# Designing a nanobody against a VRR-NUC domain-containing protein

The target is a VRR-NUC domain-containing protein from Spirochaetia, and the sequence used here may be just one of its domains.

Target sequence: MEASFEGFTEEQKEEYKRCARLVHQAFLRAEPISGGFRLYLNAGRPSTDAPVSQVDGRTDFLLTKQDLQSFARLEMKACPFLTLTPAEKQETLILDMVESPEAQGFLQSHLKSYGYL

The site on the target includes a helical face around R21 and H24, a strand from L28 to P32 with F27 just before it, and the end of the chain from K112 to L117. The binder is a nanobody, whose framework carries three binding loops, CDR1, CDR2 and CDR3.

Starting binder: EVQLVESGGGLVQAGGSLRLFCAASGFTSDTPTDAWLRQAPGKRREWVADIVSEEFTFYADSVKDRFTISRDNAKNTVSLQMNSLKPEDTAIYFCARRELYRDSSGTVYPSSERYWGQGTQVTVSS

A model of the two together, with the target as the first chain:
Amino acid sequence: MEASFEGFTEEQKEEYKRCARLVHQAFLRAEPISGGFRLYLNAGRPSTDAPVSQVDGRTDFLLTKQDLQSFARLEMKACPFLTLTPAEKQETLILDMVESPEAQGFLQSHLKSYGYL
Amino acid sequence: EVQLVESGGGLVQAGGSLRLFCAASGFTSDTPTDAWLRQAPGKRREWVADIVSEEFTFYADSVKDRFTISRDNAKNTVSLQMNSLKPEDTAIYFCARRELYRDSSGTVYPSSERYWGQGTQVTVSS
């Protein structure tokens, strides 16, 4: 099982990269769950090492719930054997990522390539 | 014990190219996120590029399409190819690395500390 971007328009590829960067910058931790992993993501406070915008040298790009939802839709388009479920708890966004049984082991590799494992 | 060492900086004419290298040693955790940042005289340090994997690279708008970040995991080296250099690219360039930790429950966290090299000077004359 592998991710496929063959059906993506250029606009979708750009949106995917934009959202993926925001998710990566917001990453707090990854916990194992049944059938996959739960990502905890900062919605309101960038990490101390978050990149700063070049426009003014200090502008932070914060992950919104809409950005996370867009990421989840595009990720599932690339990986139809995954179920990604965004949620919000207090000041934290959560992304549950579950793989189908026939894709077992994909998330371990995939999240490692994203820098989450 | 852990160390990042930048090299490849120098003086170059506007429109020219340079390739920077960052040698990493002593790191023991899983695949990190590596970055290049730069600091011009009198300015705050600014982000230039990130590499997470071959397929996941990110660039600041000011260097997009001119700079390319790459990583050779076998040699523990991160590179920055800089083309079409401008005087505004004059800065000390730093590589940086953030590692991941895994606790006994299997939860993975990014390290609280980001490691930095000492920097390499790039000067672009007009």

Each candidate makes one change to the best design so far and is compared with it. All structures and effects on binding come from computation, not measurement.

## P110A

Suppose someone swaps in P110A, in the binder's CDR3. Is that an upgrade for binding?

Yes, a large predicted upgrade. The proline rests against target F27. Alanine keeps that contact and, in a shifted pose, adds a backbone hydrogen bond with target L28. Proline has no backbone NH to donate, so replacing it probably lets the loop pair with the target's strand. P110A is carried forward.

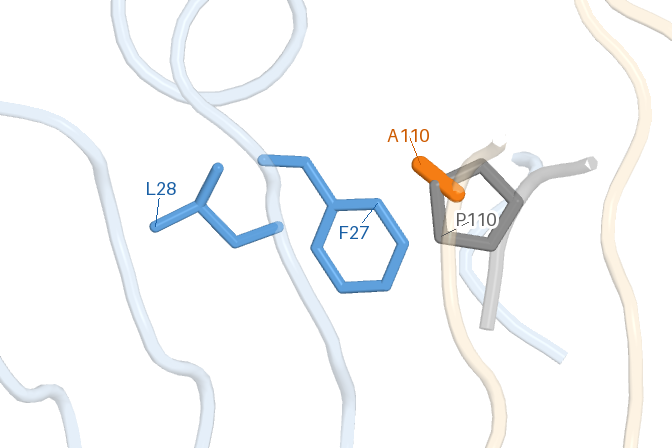
P110A beside target F27 and L28, with the old side chain in gray, the new one in orange and target residues in blue. The close-ups each come from a single predicted structure, whose polar contacts are dashed; the text counts only contacts that most of the models share.

## G106F

Would G106F, in CDR3, strengthen the binder's grip?

No, the modelled grip is much weaker. Glycine only brushes target A30 and P32, and phenylalanine finds no lasting partner. The binder shifts, and its T31 and T33 lose their hydrogen bonds to the target. The loop may need glycine's small size or flexibility here.

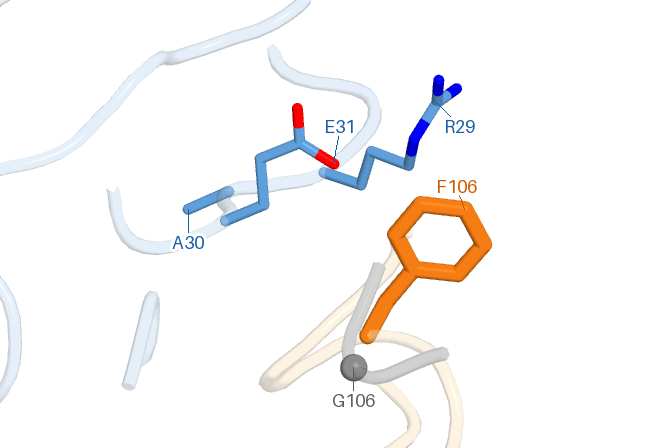
G106F near target R29, A30 and E31, with the old binder laid onto the new pose.

## T107N

Up, down or flat: where does binding go after T107N in CDR3?

Far down, in the prediction. Threonine lies against R29 and E31 on the target's strand, and its branched side chain generally suits an extended backbone. Asparagine may suit it less, but the candidate cannot be placed reliably, so there are no new contacts to check.

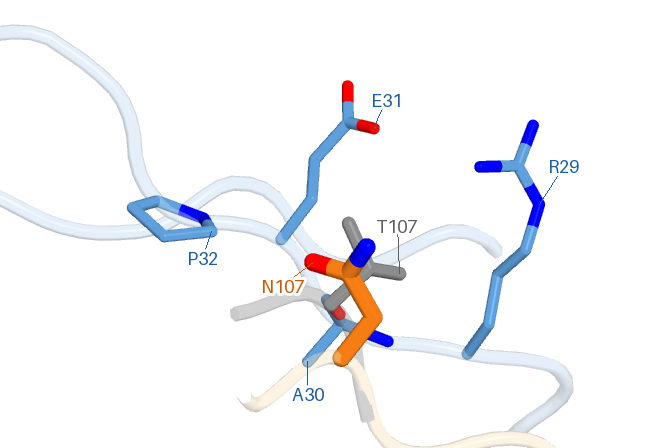
T107N beside target R29, A30, E31 and P32.

## T31E

Suppose CDR1 takes on T31E. Is that an upgrade?

No, a large computed downgrade. Threonine touches target K112 and hydrogen-bonds to the backbone of target L117. Glutamate meets target G115 instead, forming no salt bridge with the lysine. The pose moves and binder L100 leaves target Y116 and L117, suggesting that the longer side chain fits poorly.

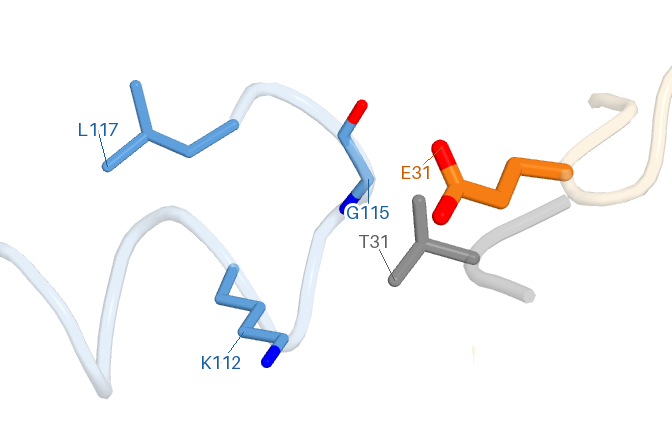
T31E with target K112, G115 and L117.

## G106L

Would G106L, in CDR3, tighten the binder's hold?

No, it is predicted to loosen it. Glycine's faint contact with target A30 and P32 gives way to a leucine that settles against nothing on the target. Despite new contacts elsewhere, the shifted binder loses the same CDR1 hydrogen bonds as with phenylalanine, which again hints that bulk disturbs this loop.

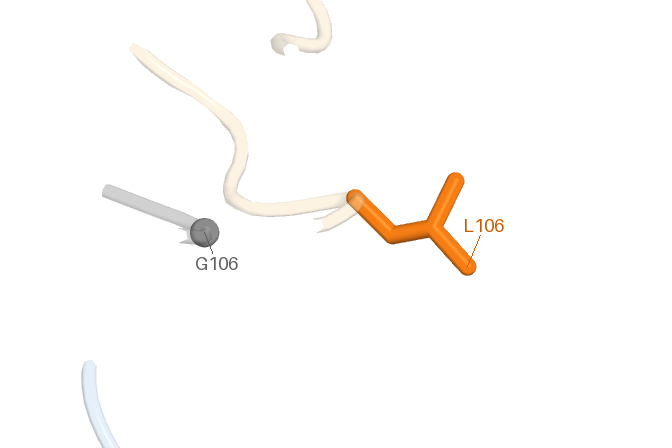
G106L with the old binder laid onto the new pose and no target residue close enough to be drawn.

## T33A

Is binding up, down or flat after T33A in CDR1?

Down, as modelled. Threonine both leans on and hydrogen-bonds to target H24, whereas alanine has no hydroxyl and hardly reaches the ring. The missing bond is a likely cause, although the pose also shifts and binder T31 loses its contacts.

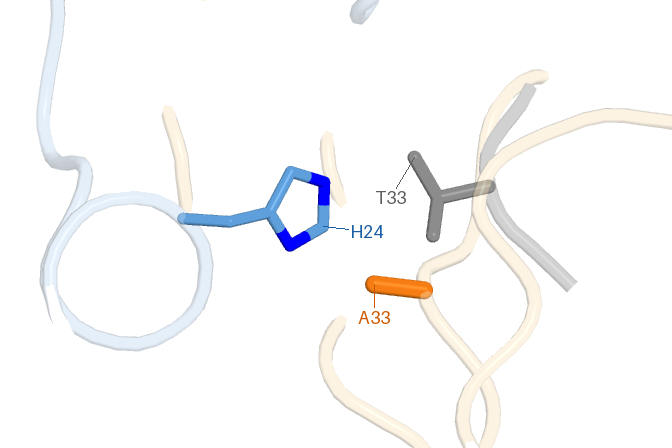
T33A next to target H24.

## S112D

Suppose S112D goes into the binder's CDR3. Does that improve binding?

No, a downgrade is expected. Serine has no stable target contact, and aspartate merely grazes target S47. In the altered pose, binder T31 loses target K112 and L117, while other contacts form. Adding a charge without a partner may be costly, but the local contacts do not explain the result.

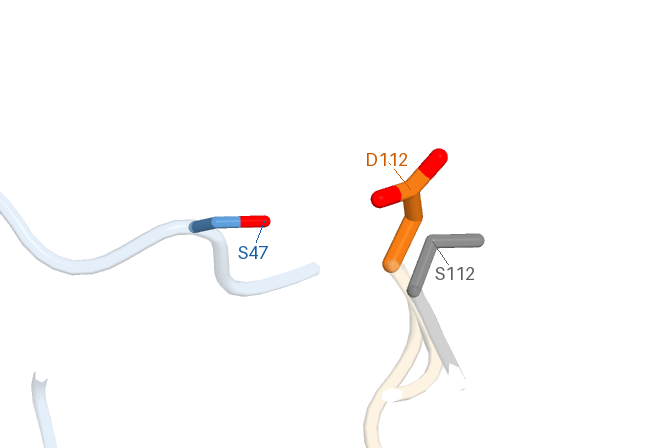
S112D near target S47.

## A110V

Would A110V, in CDR3, strengthen binding?

No, predicted binding weakens sharply. Valine keeps alanine's contact with target F27 and its backbone bond with target L28, and even adds packing against the latter. The contacts do not account for the drop, though a branched side chain may be too bulky so close to the strand.

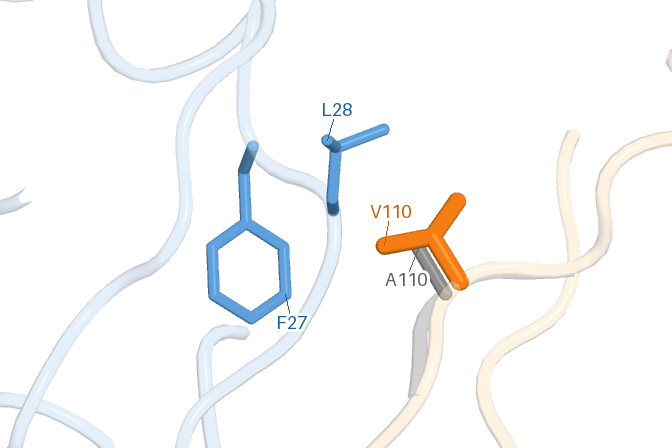
A110V beside target F27 and L28.

## V108I

Up, down or flat: what does V108I in CDR3 do to binding?

Computed binding goes down. Valine sits against target L117 and shares a backbone hydrogen bond with target A30. Isoleucine touches both Y116 and L117 on the target, but the backbone bond disappears, as do the contacts of binder T31. The extra carbon seems to gain packing at the expense of strand pairing.

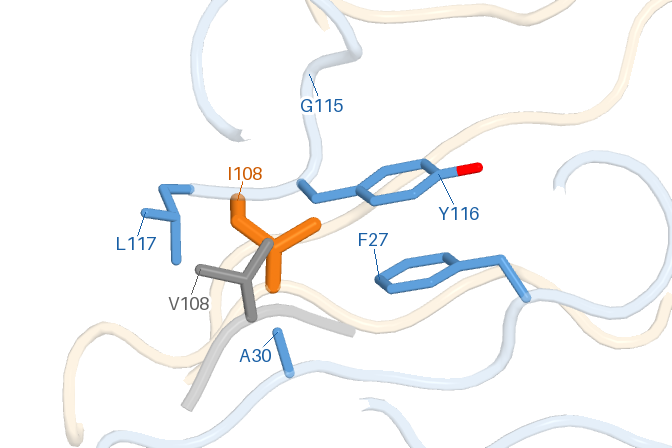
V108I among target F27, A30, G115, Y116 and L117.

## F58H

Suppose someone makes F58H in CDR2. Is that a step up?

No, it is a large predicted step down. Phenylalanine spreads across K17, A20 and R21 on the target's helix, while histidine keeps only R21. The binder shifts and its T31 and T33 lose their hydrogen bonds. A smaller, more polar ring probably covers the nonpolar parts of these helix residues less well.

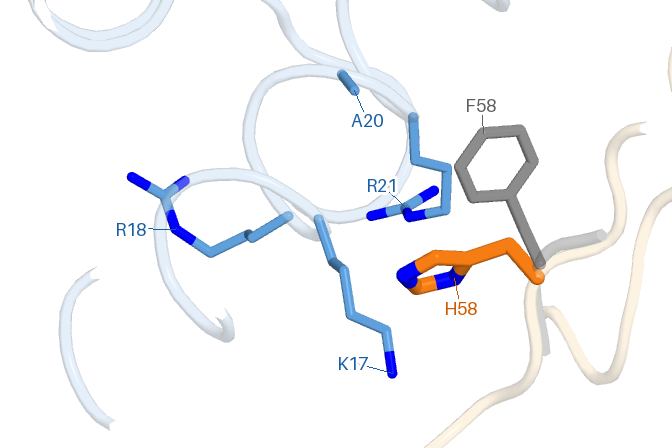
F58H with target K17, R18, A20 and R21.

## L100F

Would L100F, in CDR3, give a firmer grip?

No, the expected grip is far weaker. Leucine nestles against Y116 and L117 at the end of the target chain. With phenylalanine, no dependable binding arrangement emerges, so the idea that its rigid ring is too large remains a guess.

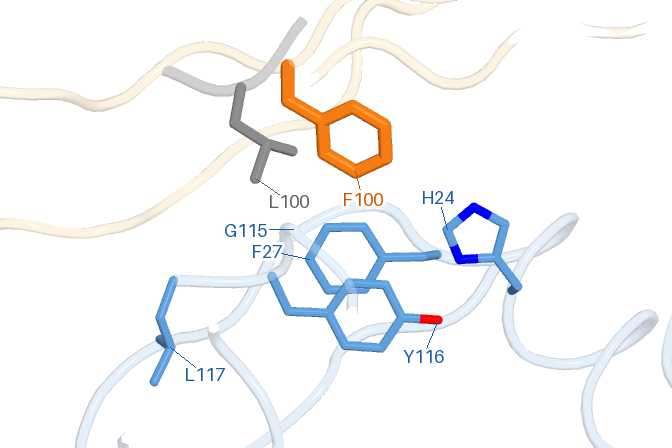
L100F among target H24, F27, G115, Y116 and L117.

## V52P

Does binding go up, go down or stay flat with V52P in CDR2?

Up, in the prediction. Proline touches target H24 and Y114, just as valine does. The gains are nearby: binder S53 and F56 now lie against target S113, and binder F58 reaches target H24. Proline's constrained backbone may hold the loop in a shape that presents these neighbours better. V52P is carried forward alongside P110A.

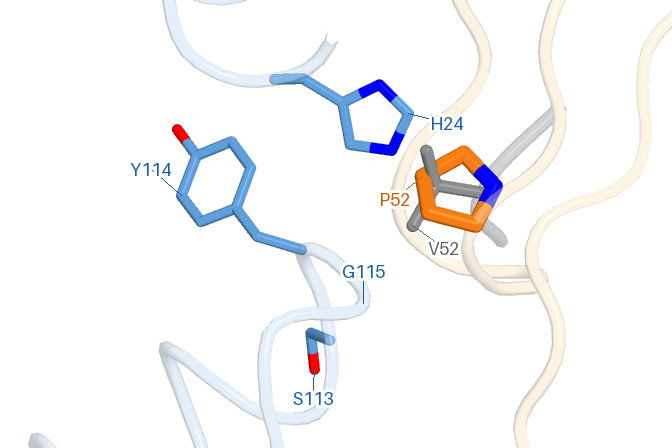
V52P beside target H24, S113, Y114 and G115.

## T107S

Suppose CDR3 receives T107S. Is that an upgrade?

No, a steep downgrade is predicted. Threonine contacts target R29 and E31, but serine, one methyl group smaller, keeps only E31. Binder R98 also loses its hydrogen bonds to target H24. Together with the asparagine result, this suggests that threonine's branched shape matters and that polarity alone is not enough.

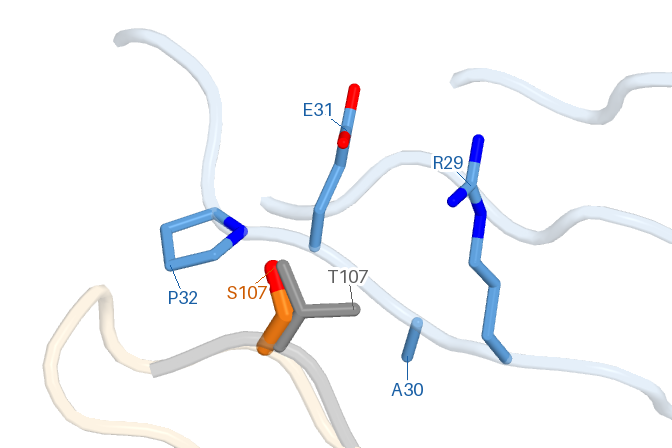
T107S beside target R29, A30, E31 and P32.

## P52L

Would P52L, in CDR2, strengthen the hold on the target?

No, the modelled hold weakens. Leucine keeps proline's contacts with target H24 and Y114 and adds target A20 and R21, while binder D50 gains a salt bridge to that arginine. However, the pose shifts, and binder S53 and F56 let go of target S113. The added contacts apparently do not make up for the loop's earlier fit.

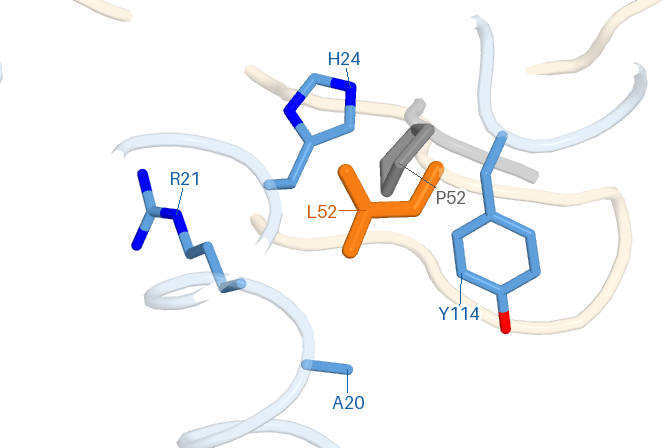
P52L with target A20, R21, H24 and Y114, the old binder laid onto the new pose.

## T31Y

Up, down or flat: how does binding respond to T31Y in CDR1?

It is computed to go far down. Threonine rests on target K112, which tyrosine only skims. Binder R98 loses a hydrogen bond to target H24, and binder L100 parts from target L117. As with glutamate, a larger side chain seems hard to accommodate here.

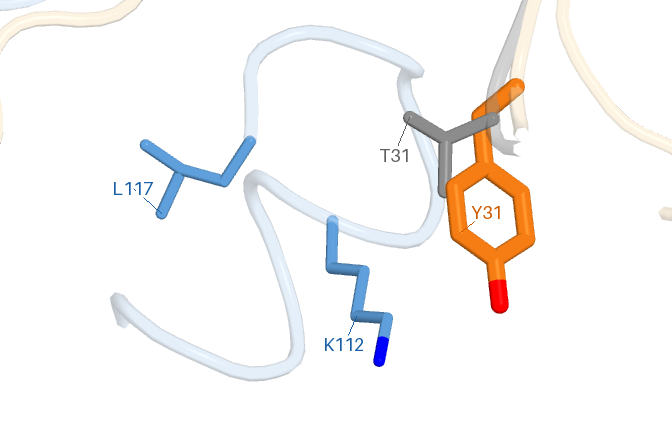
T31Y near target K112 and L117.

## P52S

Suppose someone swaps P52S into CDR2. Is binding better for it?

No, predicted binding is much worse. Serine hydrogen-bonds to the backbone of target S113 but gives up proline's packing against target H24 and Y114. Binder S53 meanwhile loses its own bond to target S113. Across valine, proline, leucine and serine, the position appears to prefer a compact nonpolar residue, ideally a rigid one.

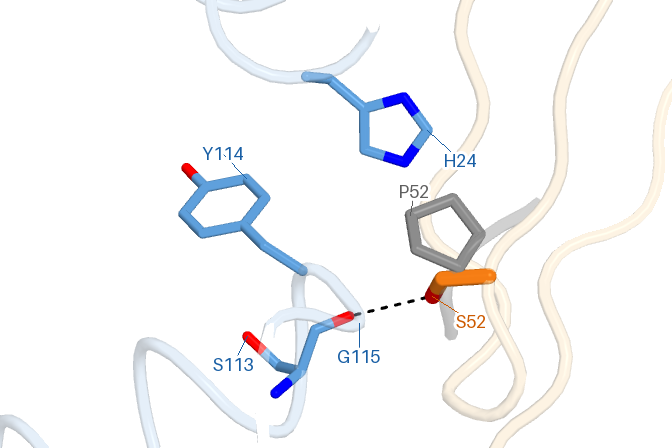
P52S beside target H24, S113, Y114 and G115.

## F58L

Would F58L, in CDR2, strengthen the binder's grip?

No, the computed grip weakens greatly. Phenylalanine spans target A20, R21 and H24 in the best design so far, whereas leucine reaches only R21. Binder F56 also loses target S113. Since histidine shrinks the contact in a similar way, this helical face probably needs a side chain that is both broad and nonpolar.

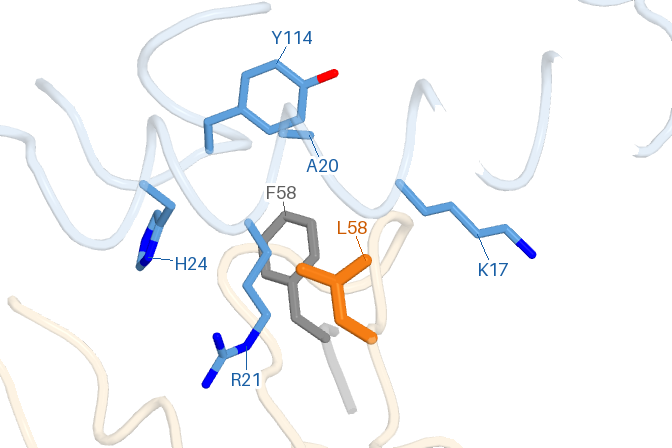
F58L among target K17, A20, R21, H24 and Y114.

## The final design and what the target wants

The best design overall combines P110A and V52P. It is predicted to bind far better than the starting nanobody, with moderate confidence in the modelled interface.

Final binder: EVQLVESGGGLVQAGGSLRLFCAASGFTSDTPTDAWLRQAPGKRREWVADIPSEEFTFYADSVKDRFTISRDNAKNTVSLQMNSLKPEDTAIYFCARRELYRDSSGTVYASSERYWGQGTQVTVSS

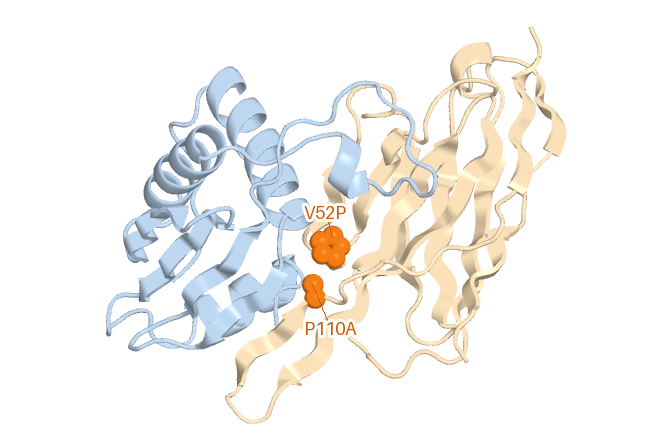
The whole final complex, with the target in pale blue, the binder in pale orange and the side chains changed by P110A and V52P as orange spheres.

Along the target's strand, the predictions favor a CDR3 that pairs backbone to backbone, binder V108 with target A30 and binder A110 with target L28. Binder position 110 does best with a small residue that has a free backbone NH, 108 with valine, 107 with threonine against target R29 and E31, and 106 with glycine.

On the target's helical face and chain end, they favor a broad nonpolar ring at binder position 58, a compact proline at 52 against target H24 and Y114, and leucine at 100 against target Y116 and L117. In CDR1, they favor threonine at 31 beside target K112, and at 33 to hydrogen-bond with target H24.

They disfavor extra bulk at binder positions 31, 52, 100, 106, 108 and 110, negative charge at 31 and 112, and trimming the side chains at 33, 52, 58 and 107. Several candidates gain contacts and still lose predicted affinity, so this target appears to reward backbone fit and closely matched side chains more than added contact.